# Shaping a minibinder against a hemerythrin-like protein

The target is a hemerythrin-like domain-containing protein from Herminiimonas, possibly just one domain of it. The binding site is mostly helical, with hydrophobic patches set among charged and polar side chains.

Target sequence: MTTINAYLNADHPSCDTPFSELEDHARAGNWRQTKETFLTLQQALEQHLGMEEELLFPAFEKITGNRNGPTGIMRMEHGLIRNILVRMAYALAQRDAADFLHHADTLLTTLQQHNLKEVNILRLMADCILLSKHVDIIDATTPRTAVSA

The binder is a 94-residue miniprotein that meets the site mainly through its first and second helices.

Starting binder: DDDDDDDDDDDDDDEDERRRRRRRRFLFRRFFKARRLGFLLVRVMKHPPELSPKVKKLIDEILELQETPGNDEDYKKLEEKMDELEEILKKAIQ

Predicted complex (target, then binder):
């Protein structure tokens, strides 16, 4: 089982390949390079989406007590991202540059909007941490009833 | 032998294309930075260290910059704020 500490300490495949390189290959009809670059991107994206679903989202939900809020939306958007990747793979198999590039643009737009929601997840977690510390400090300084323990 | 017949100096179209390419290129960098910040923040919560008010301020600034990125300098500021937050969180868990 991968843990958050293991994730933070491990070397992960990074996708530093510019997305424009993938687009350039497809635009030029370089289908071997398009396939190789796409599979690398797909693998990196899927690894990070999967790690969020397995580790980050459950931790957020446990910490905040909220499963039907932001992480539900994020999981739905992960499904949209995967569907776009499937459509790109189909266009690649058909060697259809116009369709591939159309879906690539949709992917970029979707990822940009998704990243906005990711930062909002960070804000919600930070708010919960600060509120929890506030409550803990108050409880420690206020006499507790005999049954609170 | 090279026939360079490029006499069009319409810089607006070229600059728009360069802006789109930069946005696309840096999108993945921001994608991975945000994920790393998320895991760092969860790690902080499991071992509740003292959190600076700077953490909340930086997150609010990052969110605002992401909602209204108007130009390339806003993306640069966004990444600088994400890097600053990462360093604070890394220190908090050590």
């Amino acid at each position: 089982m991968t843990t958050i500490n293991a994730y933070l300490n491990a070397d992960h495949p990074s996708c530093d390949t510019p997305f424009s390189e993938l687009e350039d290959h497809a635009r030029a009809g370089n289908w071997r390079q398009t396939k190789e670059t796409f599979l690398t991107l797909q693998q990196a994206l899927e690894q990070h989406l999967g790690m969020e679903e397995e580790l980050l989202f459950p931790a957020f939900e446990k910490i905040t007590g909220n499963r039907n809020g932001p992480t539900g939306i994020m999981r739905m958007e992960h499904g949209l991202i995967r569907n776009i990747l499937v459509r790109m793979a189909y266009a690649l198999a058909q060697r259809d540059a116009a369709d591939f590039l159309h879906h690539a643009d949709t992917l970029l737009t979707t990822l940009q909007q998704h990243n906005l929601k990711e930062v909002n997840i960070l804000r919600l977690m930070a708010d919960c941490i600060l509120l929890s510390k506030h409550v803990d400090i108050i409880d420690a300084t206020t006499p507790r009833t005999a049954v609170s323990a | 032998d090279d026939d360079d017949d490029d006499d069009d100096d319409d810089d607006d179209d070229d600059e728009d294309e360069r802006r789109r390419r930069r946005r696309r290129r840096f999108l993945f960098r921001r994608f991975f930075k945000a994920r790393r910040l998320g895991f760092l923040l969860v790690r902080v919560m499991k071992h509740p260290p003292e959190l600076s008010p700077k953490v909340k301020k930086l997150i609010d600034e990052i969110l605002e910059l992401q909602e209204t990125p108007g130009n390339d300098e806003d993306y640069k500021k966004l990444e600088e704020k994400m890097d600053e937050l990462e360093e604070i969180l890394k220190k908090a868990i050590q």

All structures and effects of substitutions here come from computational prediction, not from measurement. Each mutant is compared with the parent sequence, meaning the best design up to that point.

## The middle of the first helix

Problem: Does A34->M confer improved recognition of the target?

Solution: No; predicted recognition is essentially unaffected, and the parent sequence stays. The binder's A34 rests against target E118, and methionine extends to V119 and L122 as well. Elsewhere, binder R24 and D60 lose their salt bridges, which may offset the added packing.

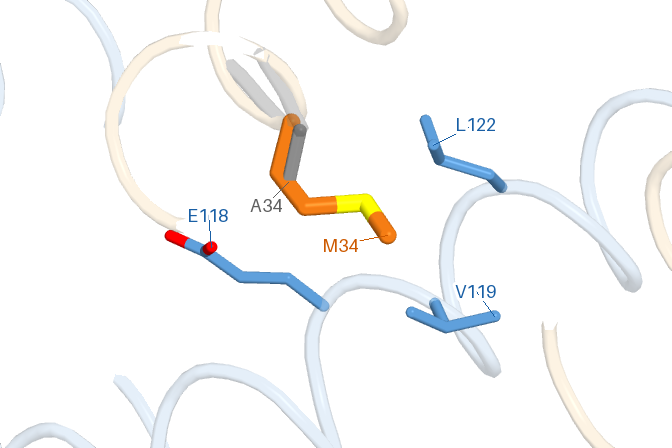
A34->M beside target E118, V119 and L122, with the old side chain gray, the new one orange and target residues blue. These views use one predicted model apiece and draw its polar contacts as dashes; the text follows the consensus of the predictions, so the two can differ.

Problem: Does the R35->N mutant lose affinity for the target?

Solution: No, predicted affinity is about the same, and the parent sequence is retained. Binder R35 forms salt bridges with target E52 and E118 and hydrogen bonds with H114 and N115. Asparagine exchanges these for packing and a hydrogen bond with target H48. The arginine's network apparently brings little net benefit, perhaps because burying charges costs them their contact with water.

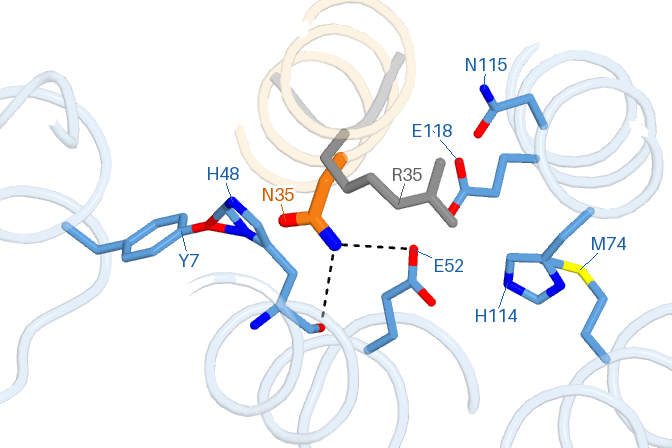
R35->N among target residues including H48, E52, H114, N115 and E118.

Problem: Does L37->V improve complementarity at the interface?

Solution: No, modelled binding is much as before, so the substitution is set aside. Leucine and valine both reach target L122 from this first-helix position, suggesting that the shorter hydrophobic side chain suffices.

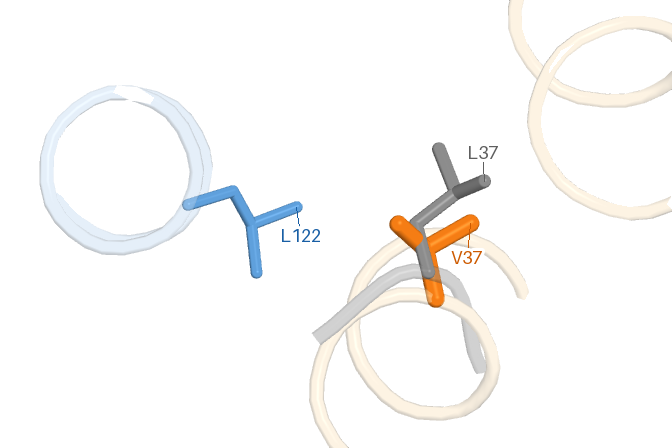
L37->V next to target L122.

Problem: If the parent sequence acquires R35->M/Y75->G, which direction would binding move?

Solution: Probably nowhere; the prediction stays flat and neither substitution is kept. Methionine trades the arginine's polar network for packing against target Y7 and H48. Binder Y75, in the third helix, only grazes target Q112, so glycine has little contact to lose. Again, the charge at position 35 looks dispensable.

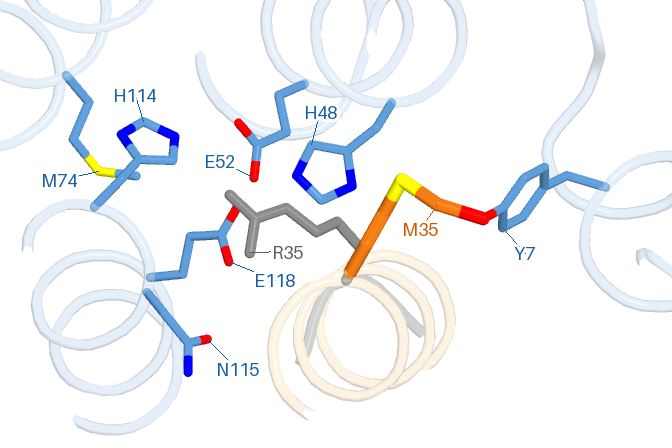
R35->M with target residues including Y7, H48, E52 and E118.

Problem: How would you characterise the impact of F31->A/I62->P on the bound state?

Solution: The bound state is predicted to be destabilised, and the mutant is rejected. In the parent sequence, F31 lies against target L45, L111 and N115, while I62 in the second helix meets target V119. The mutant yields no reliable arrangement to inspect. Alanine removes an aromatic ring and proline tends to break helices, so either could be responsible.

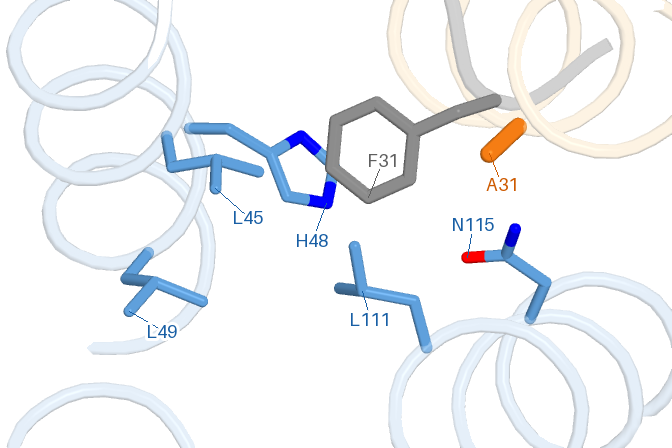
F31->A with target L45, H48, L49, L111 and N115.

Problem: Does A34->L confer improved recognition of the target?

Solution: Yes, predicted recognition improves, and this becomes the parent sequence. Where alanine meets only target E118, leucine also covers N115 and V119, and nearby binder F31 gains target L49. Since methionine brings no gain here, shape probably matters more than size: branched leucine may fit this surface more snugly.

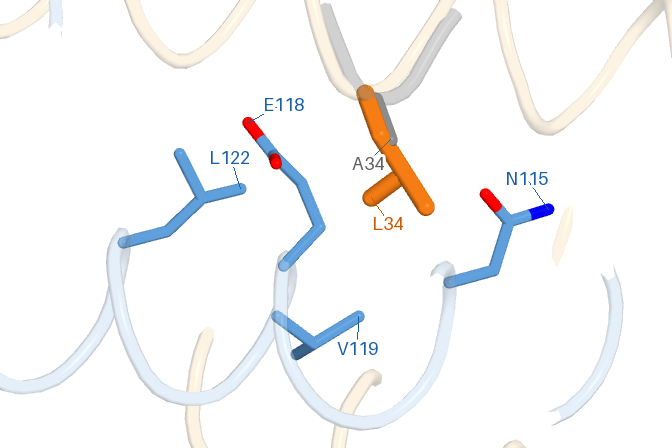
A34->L against target N115, E118, V119 and L122.

Problem: Does the L34->P mutant lose affinity for the target?

Solution: Yes, affinity is predicted to fall, so L34 stays. Proline gives up the packing on target N115, E118 and V119 and merely brushes target P13 and S14. Lacking a backbone amide hydrogen, it probably also distorts the first helix.

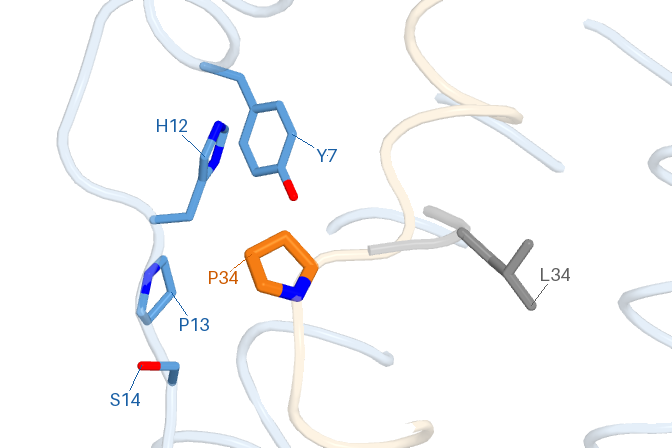
L34->P near target Y7, H12, P13 and S14, with the old binder overlaid on the new pose.

## Along the second helix

Problem: Does S52->I/Q66->L improve complementarity at the interface?

Solution: Yes, modelled binding improves greatly, and both substitutions enter the parent sequence. Binder S52 has no stable contact, whereas isoleucine settles against target L130. Binder Q66 rests on target L116, whereas leucine only skims V119. The new hydrophobic contact at position 52 is an appealing explanation, but the binder also repositions, and neither substitution is tested alone.

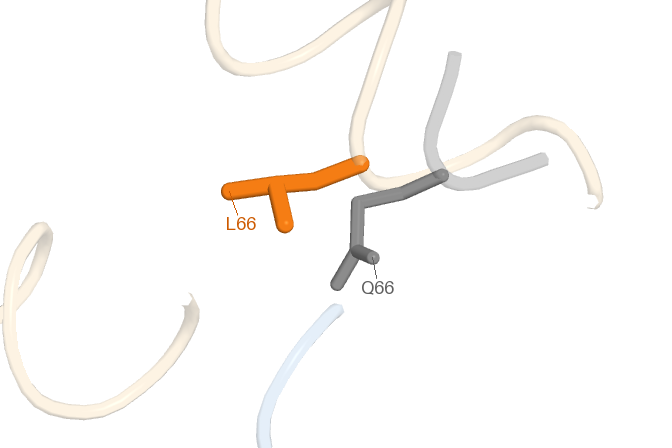
Q66->L, with the old binder overlaid on the new pose and no target residue near enough to draw.

Problem: Suppose the parent sequence acquires L63->V/E79->D. Which way would binding move?

Solution: Most likely far downward, and the mutant is discarded. Binder L63 contacts target L122 and R123; valine keeps R123 but swaps L122 for V119. In the third helix, E79 is in marginal contact with target D11, and aspartate has no lasting partner. The pose changes, and binder R24 loses its salt bridge to target E23. Both new residues favor helices less than the old ones, which could contribute.

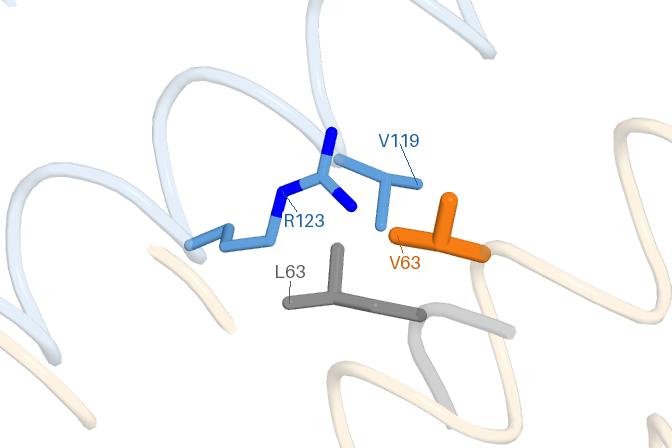
L63->V beside target V119 and R123, with the old binder overlaid on the new pose.

Problem: What is the impact of I59->M/E67->Q on the bound state?

Solution: It is strongly destabilised in the prediction, so the parent sequence stands. Binder I59 lightly touches target A126 and L130, while methionine presses on L122 and R123. Binder E67 packs against target V119 and forms a salt bridge with R123; neutral glutamine contacts L116 instead. The lost charge pairing may matter, but so may the accompanying shift, which costs the first helix contacts with target L111, L122 and A126.

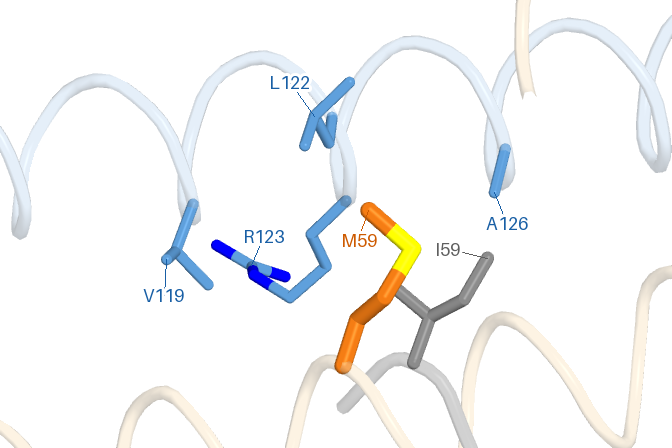
I59->M with target V119, L122, R123 and A126, the old binder overlaid on the new pose.

## Where the helices meet the target's hydrophobic patches

Problem: Does F39->L confer improved recognition of the target?

Solution: No, predicted recognition worsens, and F39 is retained. This first-helix phenylalanine sits on target L8 and L55, and leucine adds I4, Y7, M51 and L56. The wider contact does not explain the decline. The binder moves, however, separating its L37, V42 and M45 from target L122, L56 and A59 respectively, so the cost may lie there.

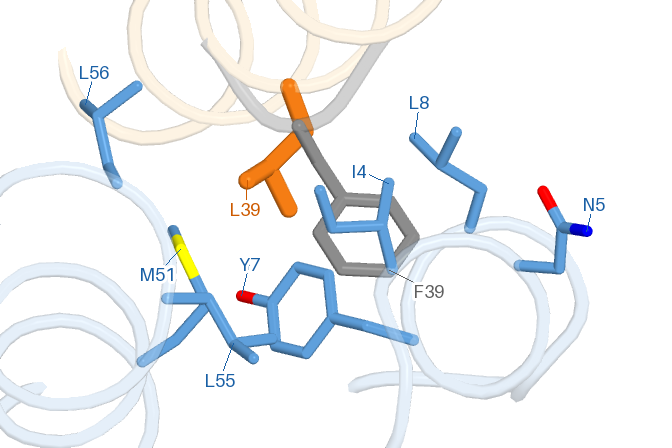
F39->L among target I4, N5, Y7, L8, M51, L55 and L56.

Problem: Does the P53->L mutant lose affinity for the target?

Solution: No, it gains predicted affinity and becomes the parent sequence. Proline, early in the second helix, has no consistent target contact, but leucine reaches target L130 and V135. Covering these hydrophobic side chains plausibly helps. The pose also adjusts, bringing binder F28 and F32 onto target L45.

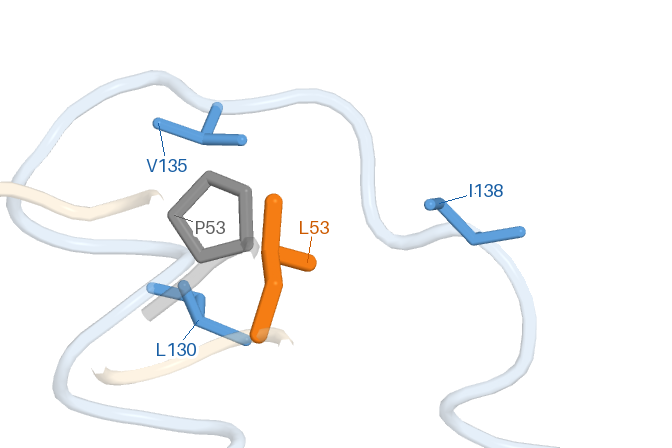
P53->L near target L130, V135 and I138, with the old binder overlaid on the new pose.

Problem: Does R35->Y/E67->K improve complementarity at the interface?

Solution: No, modelled binding worsens, and neither substitution is kept. Binder R35 now rests on target H48, and tyrosine adds Y7 and M51. Position 67 only grazes target L116, as either glutamate or lysine. Binder F28 loses target L45 and L108, so the rigid tyrosine may be displacing the first helix, though the charge reversal could also be to blame.

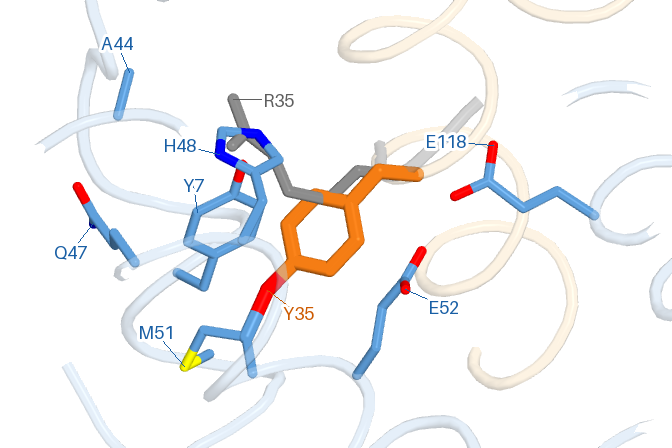
R35->Y with target residues including Y7, H48, M51, E52 and E118.

Problem: Were the parent sequence to acquire F28->M/F39->L, which direction would binding move?

Solution: Upward, most likely, and both substitutions are carried forward. In the first helix, methionine keeps F28's contacts with target F19 and L111 but gives up L41, L45 and L108. L39 keeps the phenylalanine's partners and adds target L56, while binder L27 gains a backbone hydrogen bond with target N115. Because F39->L fares worse in an earlier parent sequence, its effect may depend on M28 or L53, or methionine may supply the whole gain.

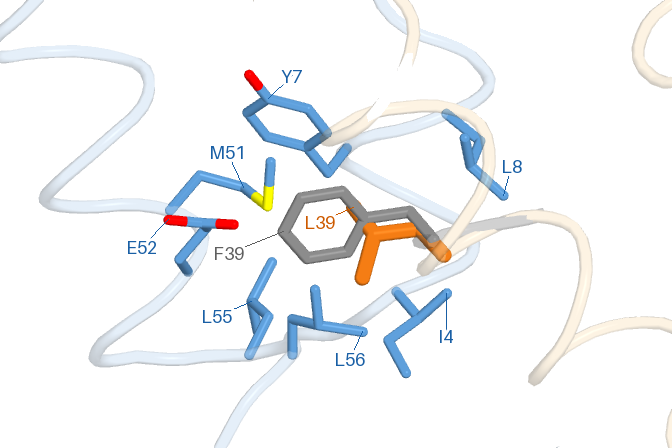
F39->L among target I4, Y7, L8, M51, E52, L55 and L56.

Problem: How does L40->W affect the bound state?

Solution: The modelled bound state is destabilised, so L40 remains. Tryptophan finds no partner beyond target L8, which leucine already contacts. Further back along the first helix, binder L27, F31 and L34 lose target N115, although binder R30 picks it up. The bulky ring may disturb the helix's seating without adding useful packing.

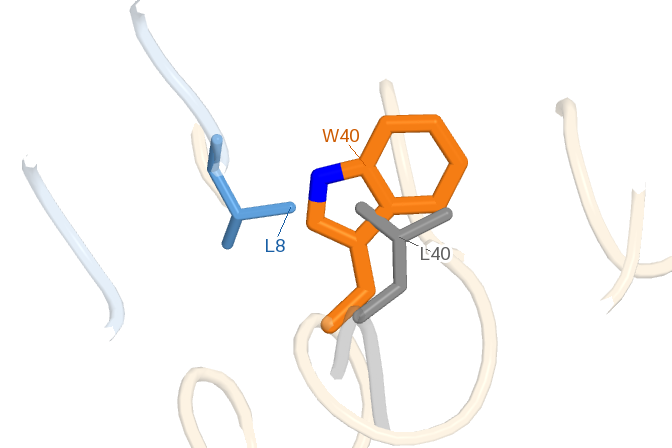
L40->W beside target L8.

Problem: Does R35->G/L63->Q confer improved recognition of the target?

Solution: Yes, predicted recognition improves, and the mutant becomes the parent sequence. In this background R35 has its salt bridges to target E52 and E118 and hydrogen bonds to H114 and N115; glycine leaves only glancing contacts. Meanwhile, binder F31 gains packing on target H48 and H114 and a backbone hydrogen bond with H48, perhaps using the freed space. Q63 keeps leucine's contact with target V119 and adds a hydrogen bond to R123. Either change could account for the gain.

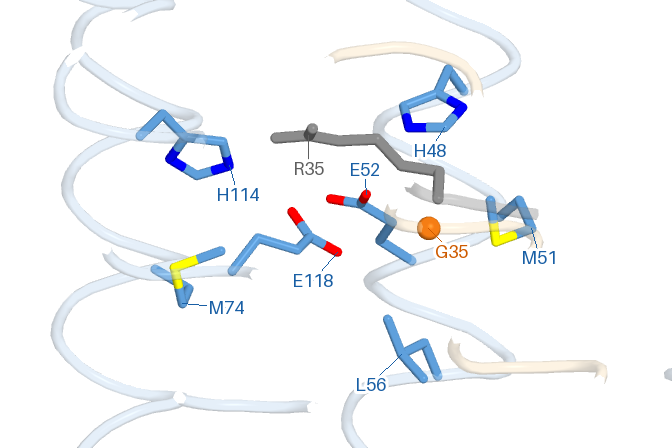
R35->G with target residues including H48, M51, E52, H114 and E118.

## The whole interface

The best design carries F28->M/A34->L/R35->G/F39->L/S52->I/P53->L/L63->Q/Q66->L. It is predicted to bind far better than the starting binder, with a confidently modelled interface.

Final binder: DDDDDDDDDDDDDDEDERRRRRRRRFLMRRFFKLGRLGLLLVRVMKHPPELILKVKKLIDEIQELLETPGNDEDYKKLEEKMDELEEILKKAIQ

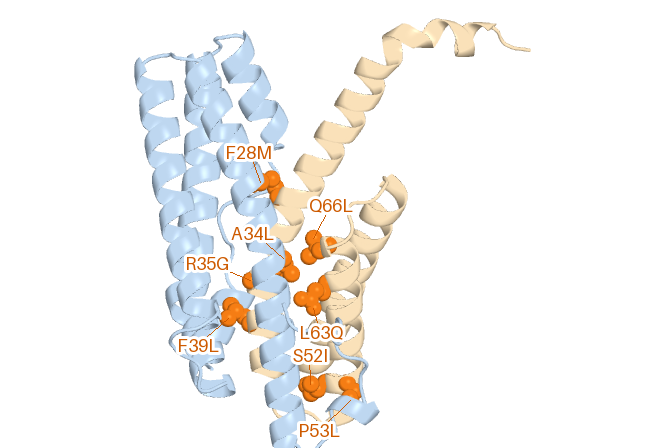
The final complex, with the target pale blue, the binder pale orange and the side chains that differ from the start as orange spheres.

The predictions favor a largely hydrophobic first helix. Binder M28, F31 and F32 cover the target surface around F19, L45, H48 and L111, while L39 to V42 span the patches around target L8, L55 and M125. Leucine is the preferred residue of those tried at position 34, facing target N115, E118 and V119. Position 35 appears not to need a charge despite its acidic neighbors, and the preference at position 39 seems to depend on context.

On the second helix, the predictions favor aliphatic side chains at positions 52 and 53 over target L130, with the clearer evidence for L53. Binder I59 and I62 continue the packing along target V119 to R123. Polar partners complete the modelled interface: binder R21, R24, K56 and Q63 pair with target D24, E23, D127 and R123 respectively.

The predictions argue against proline at position 34, tryptophan at position 40 and, less certainly, tyrosine at position 35. They also counsel caution with F31->A/I62->P, L63->V/E79->D and I59->M/E67->Q, each of which is tested only as a pair.